# Substitutions in a minibinder against a Photobacterium DUF968 protein

The target was a DUF968 domain-containing protein from Photobacterium, modelled with this sequence: MSLIRLSRIRTDIMHKININPHAMRRVEHPIKPPKKYFNCNSKVVLQHADDVFGRALGTWPWLYICTRCNCRVGTHPGTDIPMGTLADHETRKARQISKSLFIDWAKRNNYSQTRRYELLSSMLDIKITKCHFAMFDLDTCKSVIQLLTRH

The starting binder was a 64-residue miniprotein with three helices: YTEEEKERRRKLLEKEAELMKELREEYGLTESIAKRLAKKYYKDIDEYNGGDLDEDVFDFVFDL

Here is the predicted structure of the unmutated complex.
Amino acid sequence: MSLIRLSRIRTDIMHKININPHAMRRVEHPIKPPKKYFNCNSKVVLQHADDVFGRALGTWPWLYICTRCNCRVGTHPGTDIPMGTLADHETRKARQISKSLFIDWAKRNNYSQTRRYELLSSMLDIKITKCHFAMFDLDTCKSVIQLLTRH
Amino acid sequence: YTEEEKERRRKLLEKEAELMKELREEYGLTESIAKRLAKKYYKDIDEYNGGDLDEDVFDFVFDL
């Protein structure tokens, strides 16, 4: 890492990420931080939500964001490891809706954390290690909603 | 209700209706299911954003 990293010499003294080594170790299948977003071929940066939007809530509001199109994804708490893939507004909305439905479905059926993801991965016919809502594209989110509202 | 609370309620209802329409038309969901999901979505955003309904501030799948 060179001395020219701009986060250390910039005049904006808002937020610096403080990585928790224990949190880093707890991430089972870490995704490499993206440097460019494929869809718009533009730079992706790690930023604090307050630095981007002027406000942030929660204990770990760090995200990767494309500087051109604002596609974005959050990070695992205490880490700079992305939770999944950058997504546009429609896909992020669908991720939230499908996850909320999934949590409600699992609670109604009294499924444990492990069991609910086993069932979802089976219904989607994907590996459980790929069964993360932050990785779902729009079509997958729609499939989750259809599968869980038919029951 | 204060004028701020009335405006927030109005904005909430508008966003819920827009999302309900999207869920019915794009996802093919029934009115009942679309209403439930739309209300849940904005309830979660409201709780997450501390009363702020601006969904553009948050863009991630949460650990729930």
């Amino acid at each position: 890492m060179s001395l020219i990293r701009l986060s250390r010499i910039r005049t904006d003294i808002m937020h610096k990420i403080n990585i928790n080594p224990h949190a880093m170790r707890r991430v089972e299948h870490p995704i490499k931080p993206p440097k460019k977003y494929f869809n718009c071929n533009s730079k992706v940066v790690l930023q604090h939500a307050d630095d981007v939007f002027g406000r942030a809530l929660g204990t770990w509001p760090w995200l990767y964001i494309c500087t051109r199109c604002n596609c974005r994804v959050g990070t695992h708490p205490g880490t700079d490891i992305p939770m999944g893939t950058l997504a546009d507004h429609e896909t992020r909305k669908a991720r939230q809706i499908s996850k909320s439905l999934f949590i409600d479905w699992a609670k109604r059926n009294n499924y444990s954390q492990t069991r609910r993801y086993e069932l979802l991965s089976s219904m989607l016919d994907i590996k459980i290690t790929k069964c993360h809502f932050a990785m779902f594209d729009l079509d997958t989110c729609k499939s989750v909603i259809q599968l869980l509202t038919r029951h | 209700y204060t004028e701020e609370e009335k405006e927030r309620r109005r904005k909430l209802l508008e966003k819920e209706a827009e999302l309900m329409k999207e869920l019915r038309e794009e996802y093919g969901l029934t009115e009942s299911i679309a209403k439930r999901l739309a209300k849940k979505y904005y309830k979660d955003i409201d709780e997450y954003n501390g009363g702020d309904l601006d969904e553009d501030v948050f863009d991630f799948v949460f650990d729930l």

The site centred on a target helix bearing Lys93, Gln96 and Ile97, against which binder Tyr41 lay. To one side, binder Tyr27, Leu29 and Ile33 covered the target's helical surface around Ile145 and Thr149. To the other, the binder's acidic third helix met target Arg72 and Arg92 and the surface around target Phe53. All structures and changes in binding described here were computed predictions, not measurements.

## Design 1: asparagine in place of Asp54, tyrosine in place of Glu55

Together, these substitutions were predicted to leave binding about the same. Binder position 54, in the loop before the third helix, made no lasting target contact with either side chain. Binder Glu55 had rested against target His89, whereas the tyrosine lay on target Phe53. The pose shifted, with contacts gained and lost elsewhere, perhaps in an even trade. The starting design remained the running best.

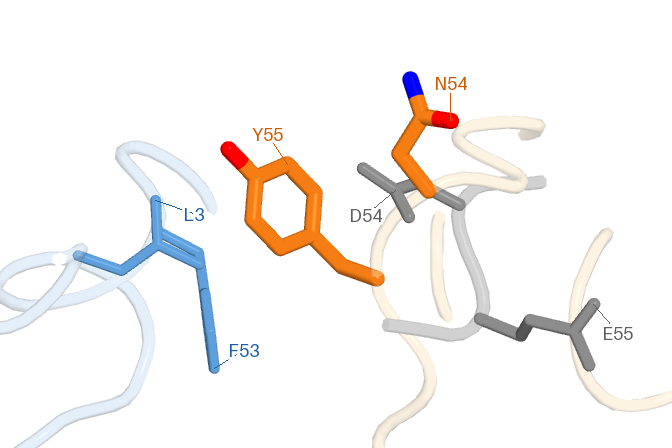
Asparagine in place of binder Asp54 and tyrosine in place of Glu55, with old side chains in gray overlaid on the new pose, new ones in orange, and target Leu3 and Phe53 in blue. The close-ups each come from a single predicted structure, whose polar contacts are dashed; the discussion ignores those that don't recur across predictions.

## Design 2: asparagine in place of Asp59

This substitution in the third helix was predicted to improve binding. The asparagine stayed against target Arg92 but gave up the aspartate's salt bridge to target Arg72. Meanwhile, binder Asp56 gained a salt bridge to Arg92 and packing against Arg72, and binder Val57 reached target Leu57. Removing a neighbouring negative charge may have let Asp56 engage the arginines more effectively. Asn59 was carried forward.

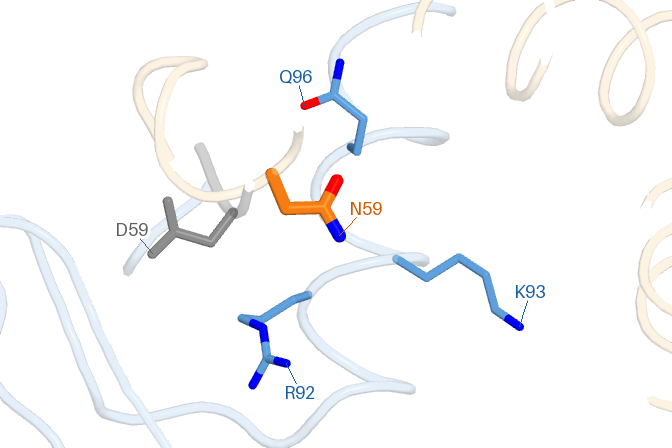
Asparagine in place of binder Asp59, overlaid in the new pose beside target Arg92, Lys93 and Gln96.

## Design 3: phenylalanine in place of Leu64

Phenylalanine at the binder's C terminus was predicted to impair binding and was not kept. The leucine had only grazed target Met83 and Lys99, and the ring did no more with target Lys99 and Phe133. Binder Tyr48 gained a hydrogen bond to the target backbone, but binder Val57 and Phe62 lost packing. In this background, the larger side chain apparently found no snug seat.

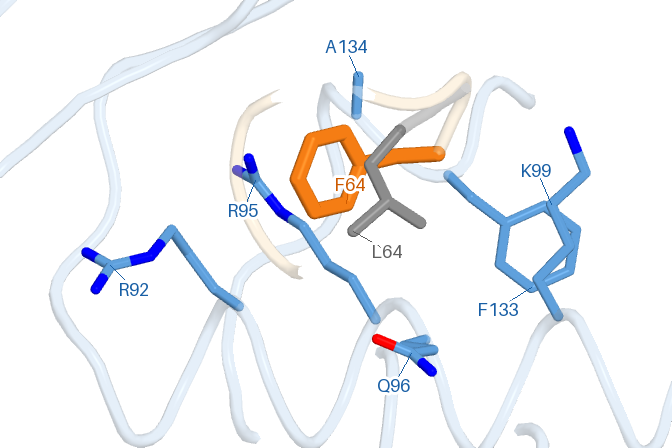
Phenylalanine in place of binder Leu64, with target Arg95, Gln96, Lys99 and Phe133.

## Design 4: asparagine in place of Tyr41, aspartate in place of Asn59

The pair was predicted to impair binding severely and was discarded. The binder could not be placed reliably, so there were no new contacts to interpret. Tyr41, in its second helix, had spanned target Lys93, Gln96 and Ile97, a surface that a short amide would struggle to cover. However, Asp59 also undid the earlier gain, so the loss could not be assigned to position 41 alone.

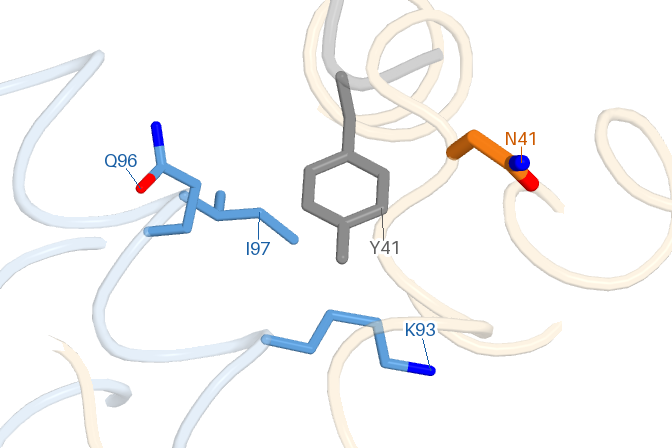
Asparagine in place of binder Tyr41, laid onto the earlier pose with target Lys93, Gln96 and Ile97.

## Design 5: alanine in place of Val57

Predicted binding was essentially unchanged by this substitution, and the running best kept its valine. From the third helix, valine had packed against target Phe53 and Leu57, while alanine only skimmed target Phe53 and Arg55. That so little followed from the lost packing suggested a modest role for this side chain.

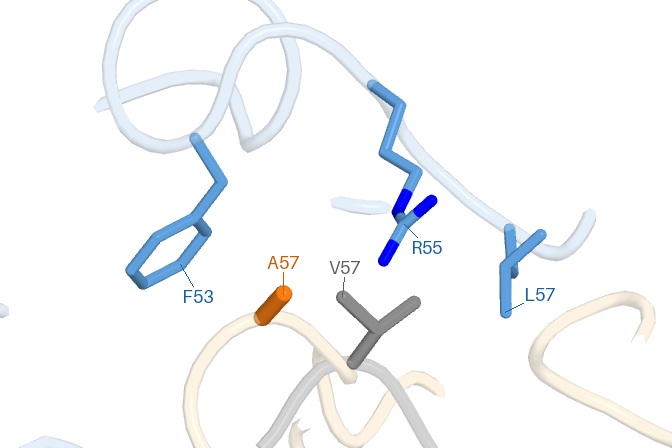
Alanine in place of binder Val57, near target Phe53, Arg55 and Leu57.

## Design 6: tyrosine in place of Phe58

Adding a hydroxyl to this third-helix ring was predicted to impair binding greatly. The phenylalanine had lain against target Gln96, but the tyrosine met target loop residues Arg55, Ala56 and Leu57, with the binder in a different pose. A hydroxyl needs room and, when buried, a hydrogen-bond partner, and the original setting may have suited it poorly. Phe58 stayed.

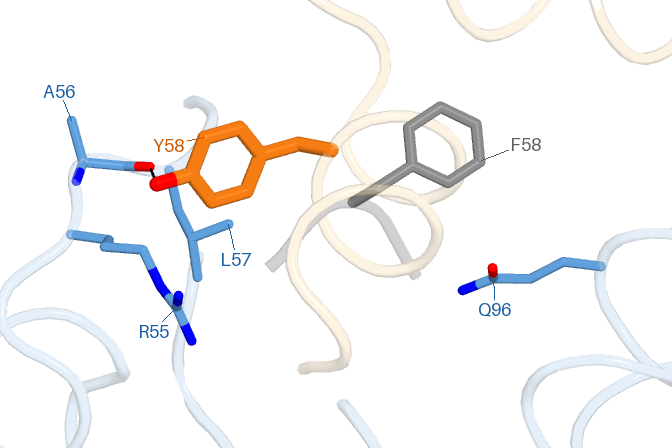
Tyrosine in place of binder Phe58, with target Arg55, Ala56, Leu57 and Gln96.

## Design 7: tyrosine in place of Asp63

This substitution in the binder's tail made no clear difference to predicted binding and was not retained. The aspartate had touched target Met83, and the tyrosine leaned on target Gln96 instead, seemingly an exchange of similar value.

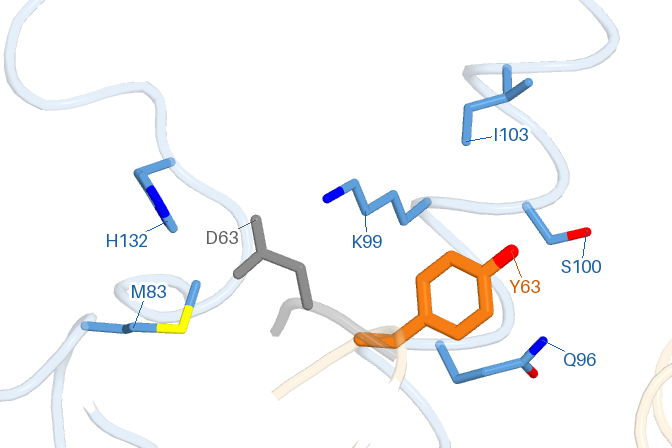
Tyrosine in place of binder Asp63, with target Met83, Gln96 and Lys99.

## Design 8: glutamine in place of Glu22, glycine in place of Asp63

These substitutions were predicted to improve binding. In the binder's first helix, Glu22 had formed a salt bridge with target Lys93 but also sat near the like charge of target Glu90. Neutral glutamine hydrogen-bonded to Glu90 instead. In the tail, glycine only brushed target Met83 and Ala134, where the aspartate had packed against Met83. Target Lys93 found new partners in binder Tyr42 and Glu55.

Relief of repulsion and a more flexible tail were both plausible causes, but neither substitution was tested alone. Gln22 and Gly63 joined Asn59 in the running best.

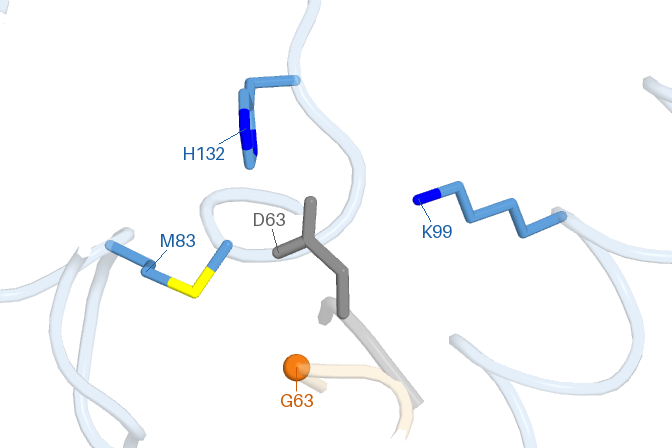
Glycine in place of binder Asp63, with target Met83, Lys99 and His132.

## Design 9: asparagine in place of Phe58

Asparagine here was predicted to impair binding, so the phenylalanine was kept. The short amide scarcely reached target Gln96, on which the ring had rested. Although some contacts formed elsewhere, binder Asn59 also left Gln96, and binder Tyr42 lost its hydrogen bond to target Lys93. Taken with the tyrosine result, this suggested a preference for a large, wholly nonpolar side chain.

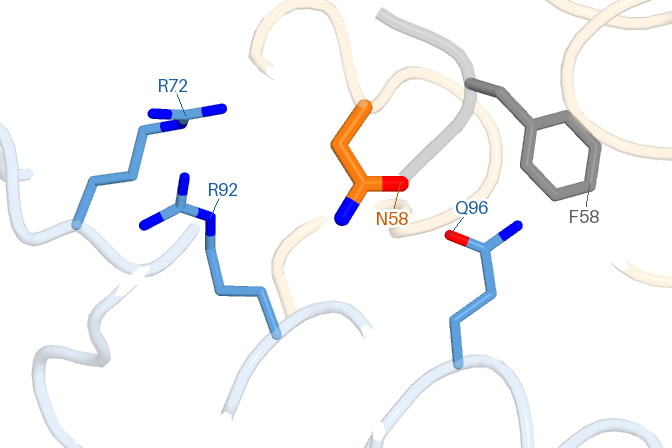
Asparagine in place of binder Phe58, with target Arg72, Arg92 and Gln96.

## Design 10: glutamate in place of Asp52

Lengthening this acidic loop residue was predicted to leave binding much as it was. The aspartate's salt bridge to target Arg55 dwindled to a glancing contact, and binder Asp56 lost its hydrogen bond to target His89. Water competes for such polar interactions, which may explain the lack of a clear cost. The running best retained Asp52.

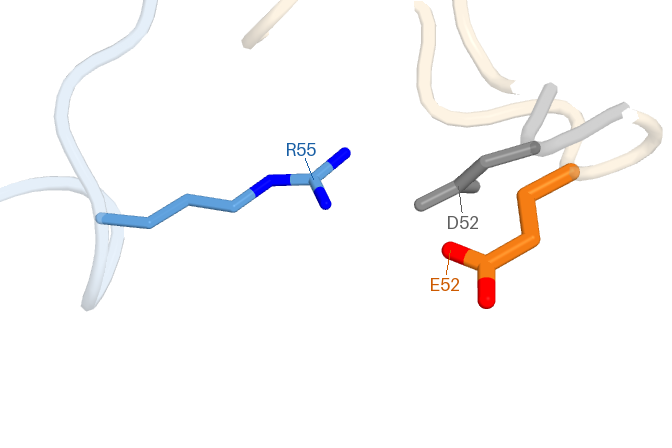
Glutamate in place of binder Asp52, beside target Arg55.

## Design 11: tyrosine in place of Glu26

This first-helix substitution was predicted to impair binding and was dropped. The glutamate had sat near the negative charge of target Glu90, whereas the tyrosine packed against target Leu138 and made a backbone hydrogen bond with target Lys142. The exchange looked favorable, so the contacts did not explain the result.

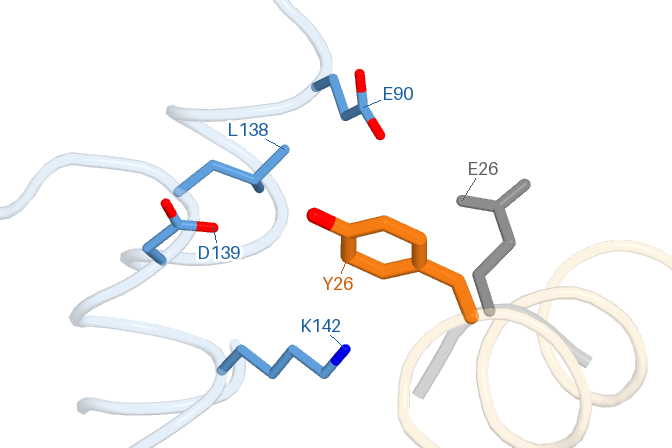
Tyrosine in place of binder Glu26, with target Glu90, Leu138, Asp139 and Lys142.

## Design 12: histidine in place of Phe62

With histidine at the end of the third helix, predicted binding held about level. The phenylalanine had only a light contact with target Gln96, and the histidine was similarly loose against Gln96 and target Lys99. Neither ring appeared to contribute much, and Phe62 remained.

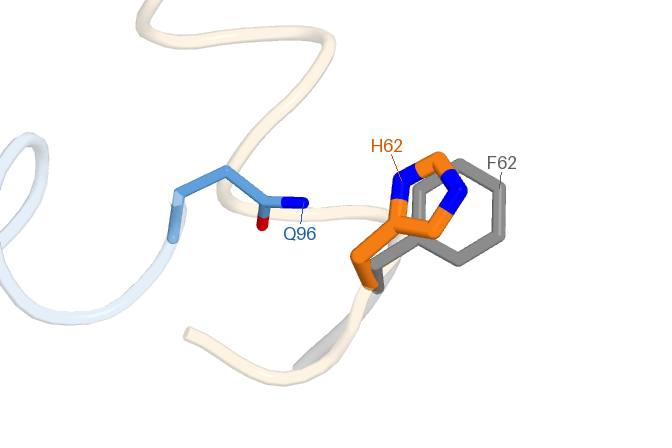
Histidine in place of binder Phe62, beside target Gln96.

## Design 13: lysine in place of Glu55, isoleucine in place of Asp56

Replacing these third-helix acids was predicted to impair binding sharply, and no dependable pose emerged. Binder Glu55 had paired with target Lys93, while binder Asp56 had formed salt bridges with target Arg72 and Arg92 and a hydrogen bond with target His89. A positive charge and a hydrocarbon probably matched this basic patch badly, though their separate effects were unknown. Both acids were retained.

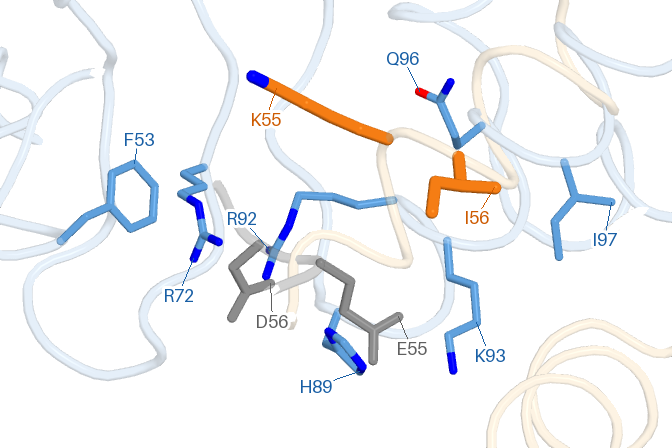
Lysine in place of binder Glu55 and isoleucine in place of Asp56, laid onto the earlier pose with target Arg72, His89, Arg92 and Lys93.

## Design 14: phenylalanine in place of Lys40, tyrosine in place of Phe58

A large impairment of binding was predicted for this pair, and neither was kept. Lys40, in the binder's second helix, had formed a salt bridge with target Asp104. Its replacement found no consistent partner, although binder Arg36 took over the bridge. Binder Tyr58 stayed against target Gln96 this time. Since that tyrosine had fared poorly alone in an earlier background, the result did not establish that Lys40 was needed.

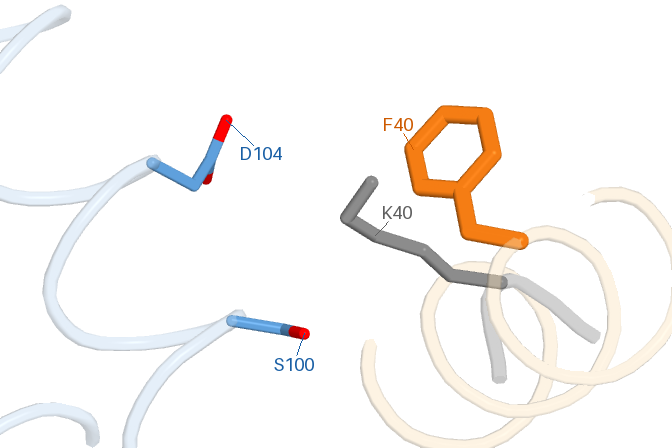
Phenylalanine in place of binder Lys40, with target Ser100 and Asp104.

## Design 15: phenylalanine in place of Leu64

Made now alongside Gln22 and Gly63, this substitution was predicted to improve binding greatly. In the running best, the leucine already nestled among target Arg95, Gln96, Lys99, Phe133 and Ala134. Phenylalanine kept those neighbours and added a backbone hydrogen bond with target Arg72. Binder Asp56 regained its own backbone hydrogen bond with Arg72, and binder Phe60 reached target Thr59.

The contrast with design 3 pointed to context. Perhaps the adjacent glycine had let the tail settle into a pocket that a ring could fill better, though Gln22 also distinguished the backgrounds. Phe64 was carried forward.

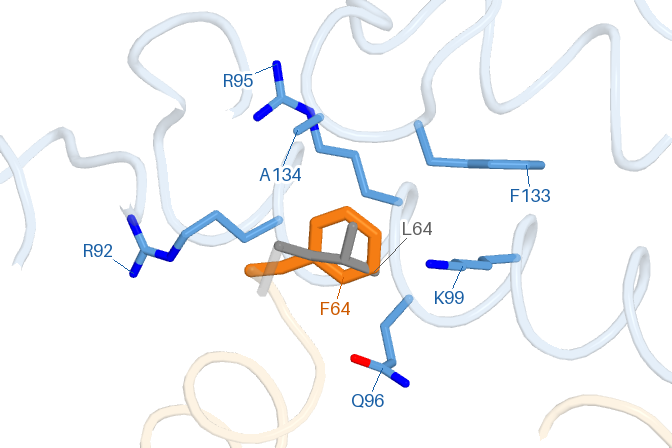
Phenylalanine in place of binder Leu64, with target Arg95, Gln96, Lys99, Phe133 and Ala134.

## Design 16: aspartate in place of Asn59

Restoring the aspartate by itself was predicted to impair binding severely. Asparagine had lain against target Gln96, whereas the acid formed salt bridges with target Arg72 and Arg92. Elsewhere, binder Gln22 lost its hydrogen bond to target Glu90, and binder Phe60 and Val61 lost packing against target Thr59 and Leu57, respectively. The attraction to the arginines may have come at the expense of the wider fit. Asn59 stayed.

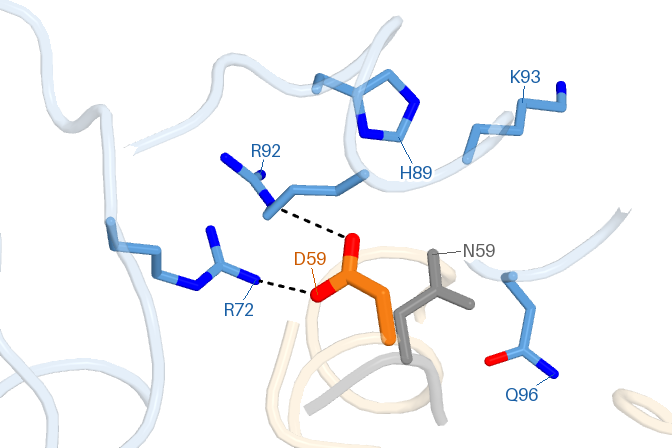
Aspartate in place of binder Asn59, with target Arg72, Arg92 and Gln96.

## Design 17: tryptophan in place of Asp56, phenylalanine in place of Val61

These third-helix substitutions were predicted to impair binding greatly and were not adopted. Tryptophan lay against target Phe53 and Arg72 but lacked the aspartate's salt bridges and hydrogen bonds. Phenylalanine extended the valine's contact with target Leu57 to target Ala56 and Gly58, while binder Val57 and Phe60 lost packing nearby. Lost charge pairing, crowding or both could have been responsible.

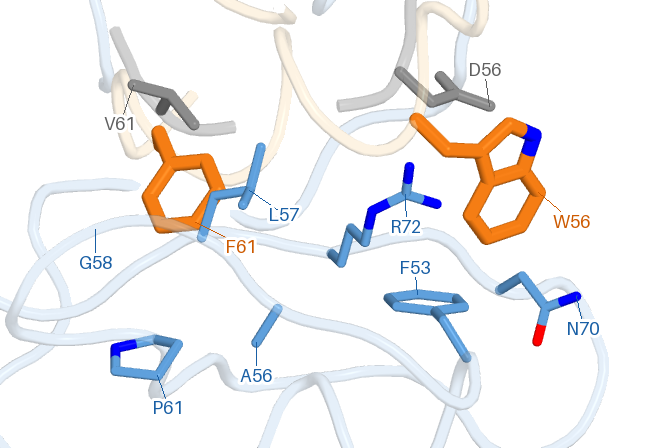
Tryptophan in place of binder Asp56 and phenylalanine in place of Val61, with target Phe53, Ala56, Leu57, Gly58 and Arg72.

## Design 18: tyrosine in place of Leu19

Tyrosine at this first-helix position was predicted to impair binding. The leucine had packed against target Lys93 and Ile97. Tyrosine kept the Ile97 contact and hydrogen-bonded to target Gln96, but the pose shifted, parting binder Gln22 from target Glu90 and binder Tyr27 from target Lys142. The ring may have been too large for the existing fit, and Leu19 was retained.

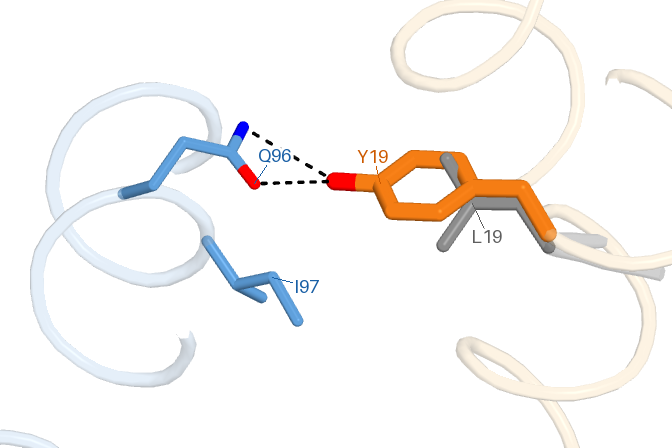
Tyrosine in place of binder Leu19, overlaid in the new pose with target Gln96 and Ile97.

## The resulting binder

Design 15 was the best overall, with a confidently modelled interface and far better predicted binding than the start. It carried Gln22, Asn59, Gly63 and Phe64: YTEEEKERRRKLLEKEAELMKQLREEYGLTESIAKRLAKKYYKDIDEYNGGDLDEDVFNFVFGF

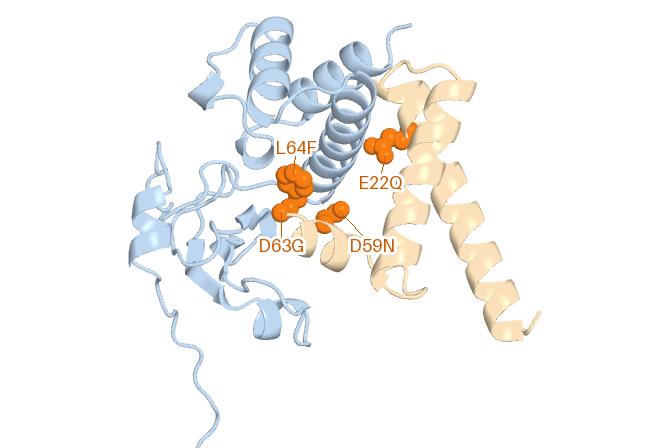
The whole final complex, with the target in pale blue, the binder in pale orange and side chains that differ from the start as orange spheres.

## What this target wants from a binder

The predictions favored carefully placed negative charge. Binder Glu55 and Asp56 served the target's basic patch of Arg72, Arg92 and Lys93, and designs lacking Asp56 fared very poorly, although each carried a second substitution. More acid was not always better: binder position 59 preferred a neutral amide, even though aspartate made salt bridges there. An amide at binder position 22, facing target Glu90, was favored jointly with Gly63.

For packing, the predictions favored phenylalanine at binder position 58 and leucine at 19. They also favored phenylalanine at 64, against target Phe133 and its neighbours, but only once Gln22 and Gly63 were present. The modelled interface further rested on binder Tyr41 across the central target helix, binder Phe60 in the patch around target Phe53 and Leu57, and binder Tyr27 and Leu29 on target Ile145, though none of these was tested alone.

Binder positions 52, 57 and 62 tolerated the substitutions tried. The predictions argued against polar groups at 58, aspartate at 59 and tyrosine at 19 or 26, even where the new side chain made an attractive contact of its own.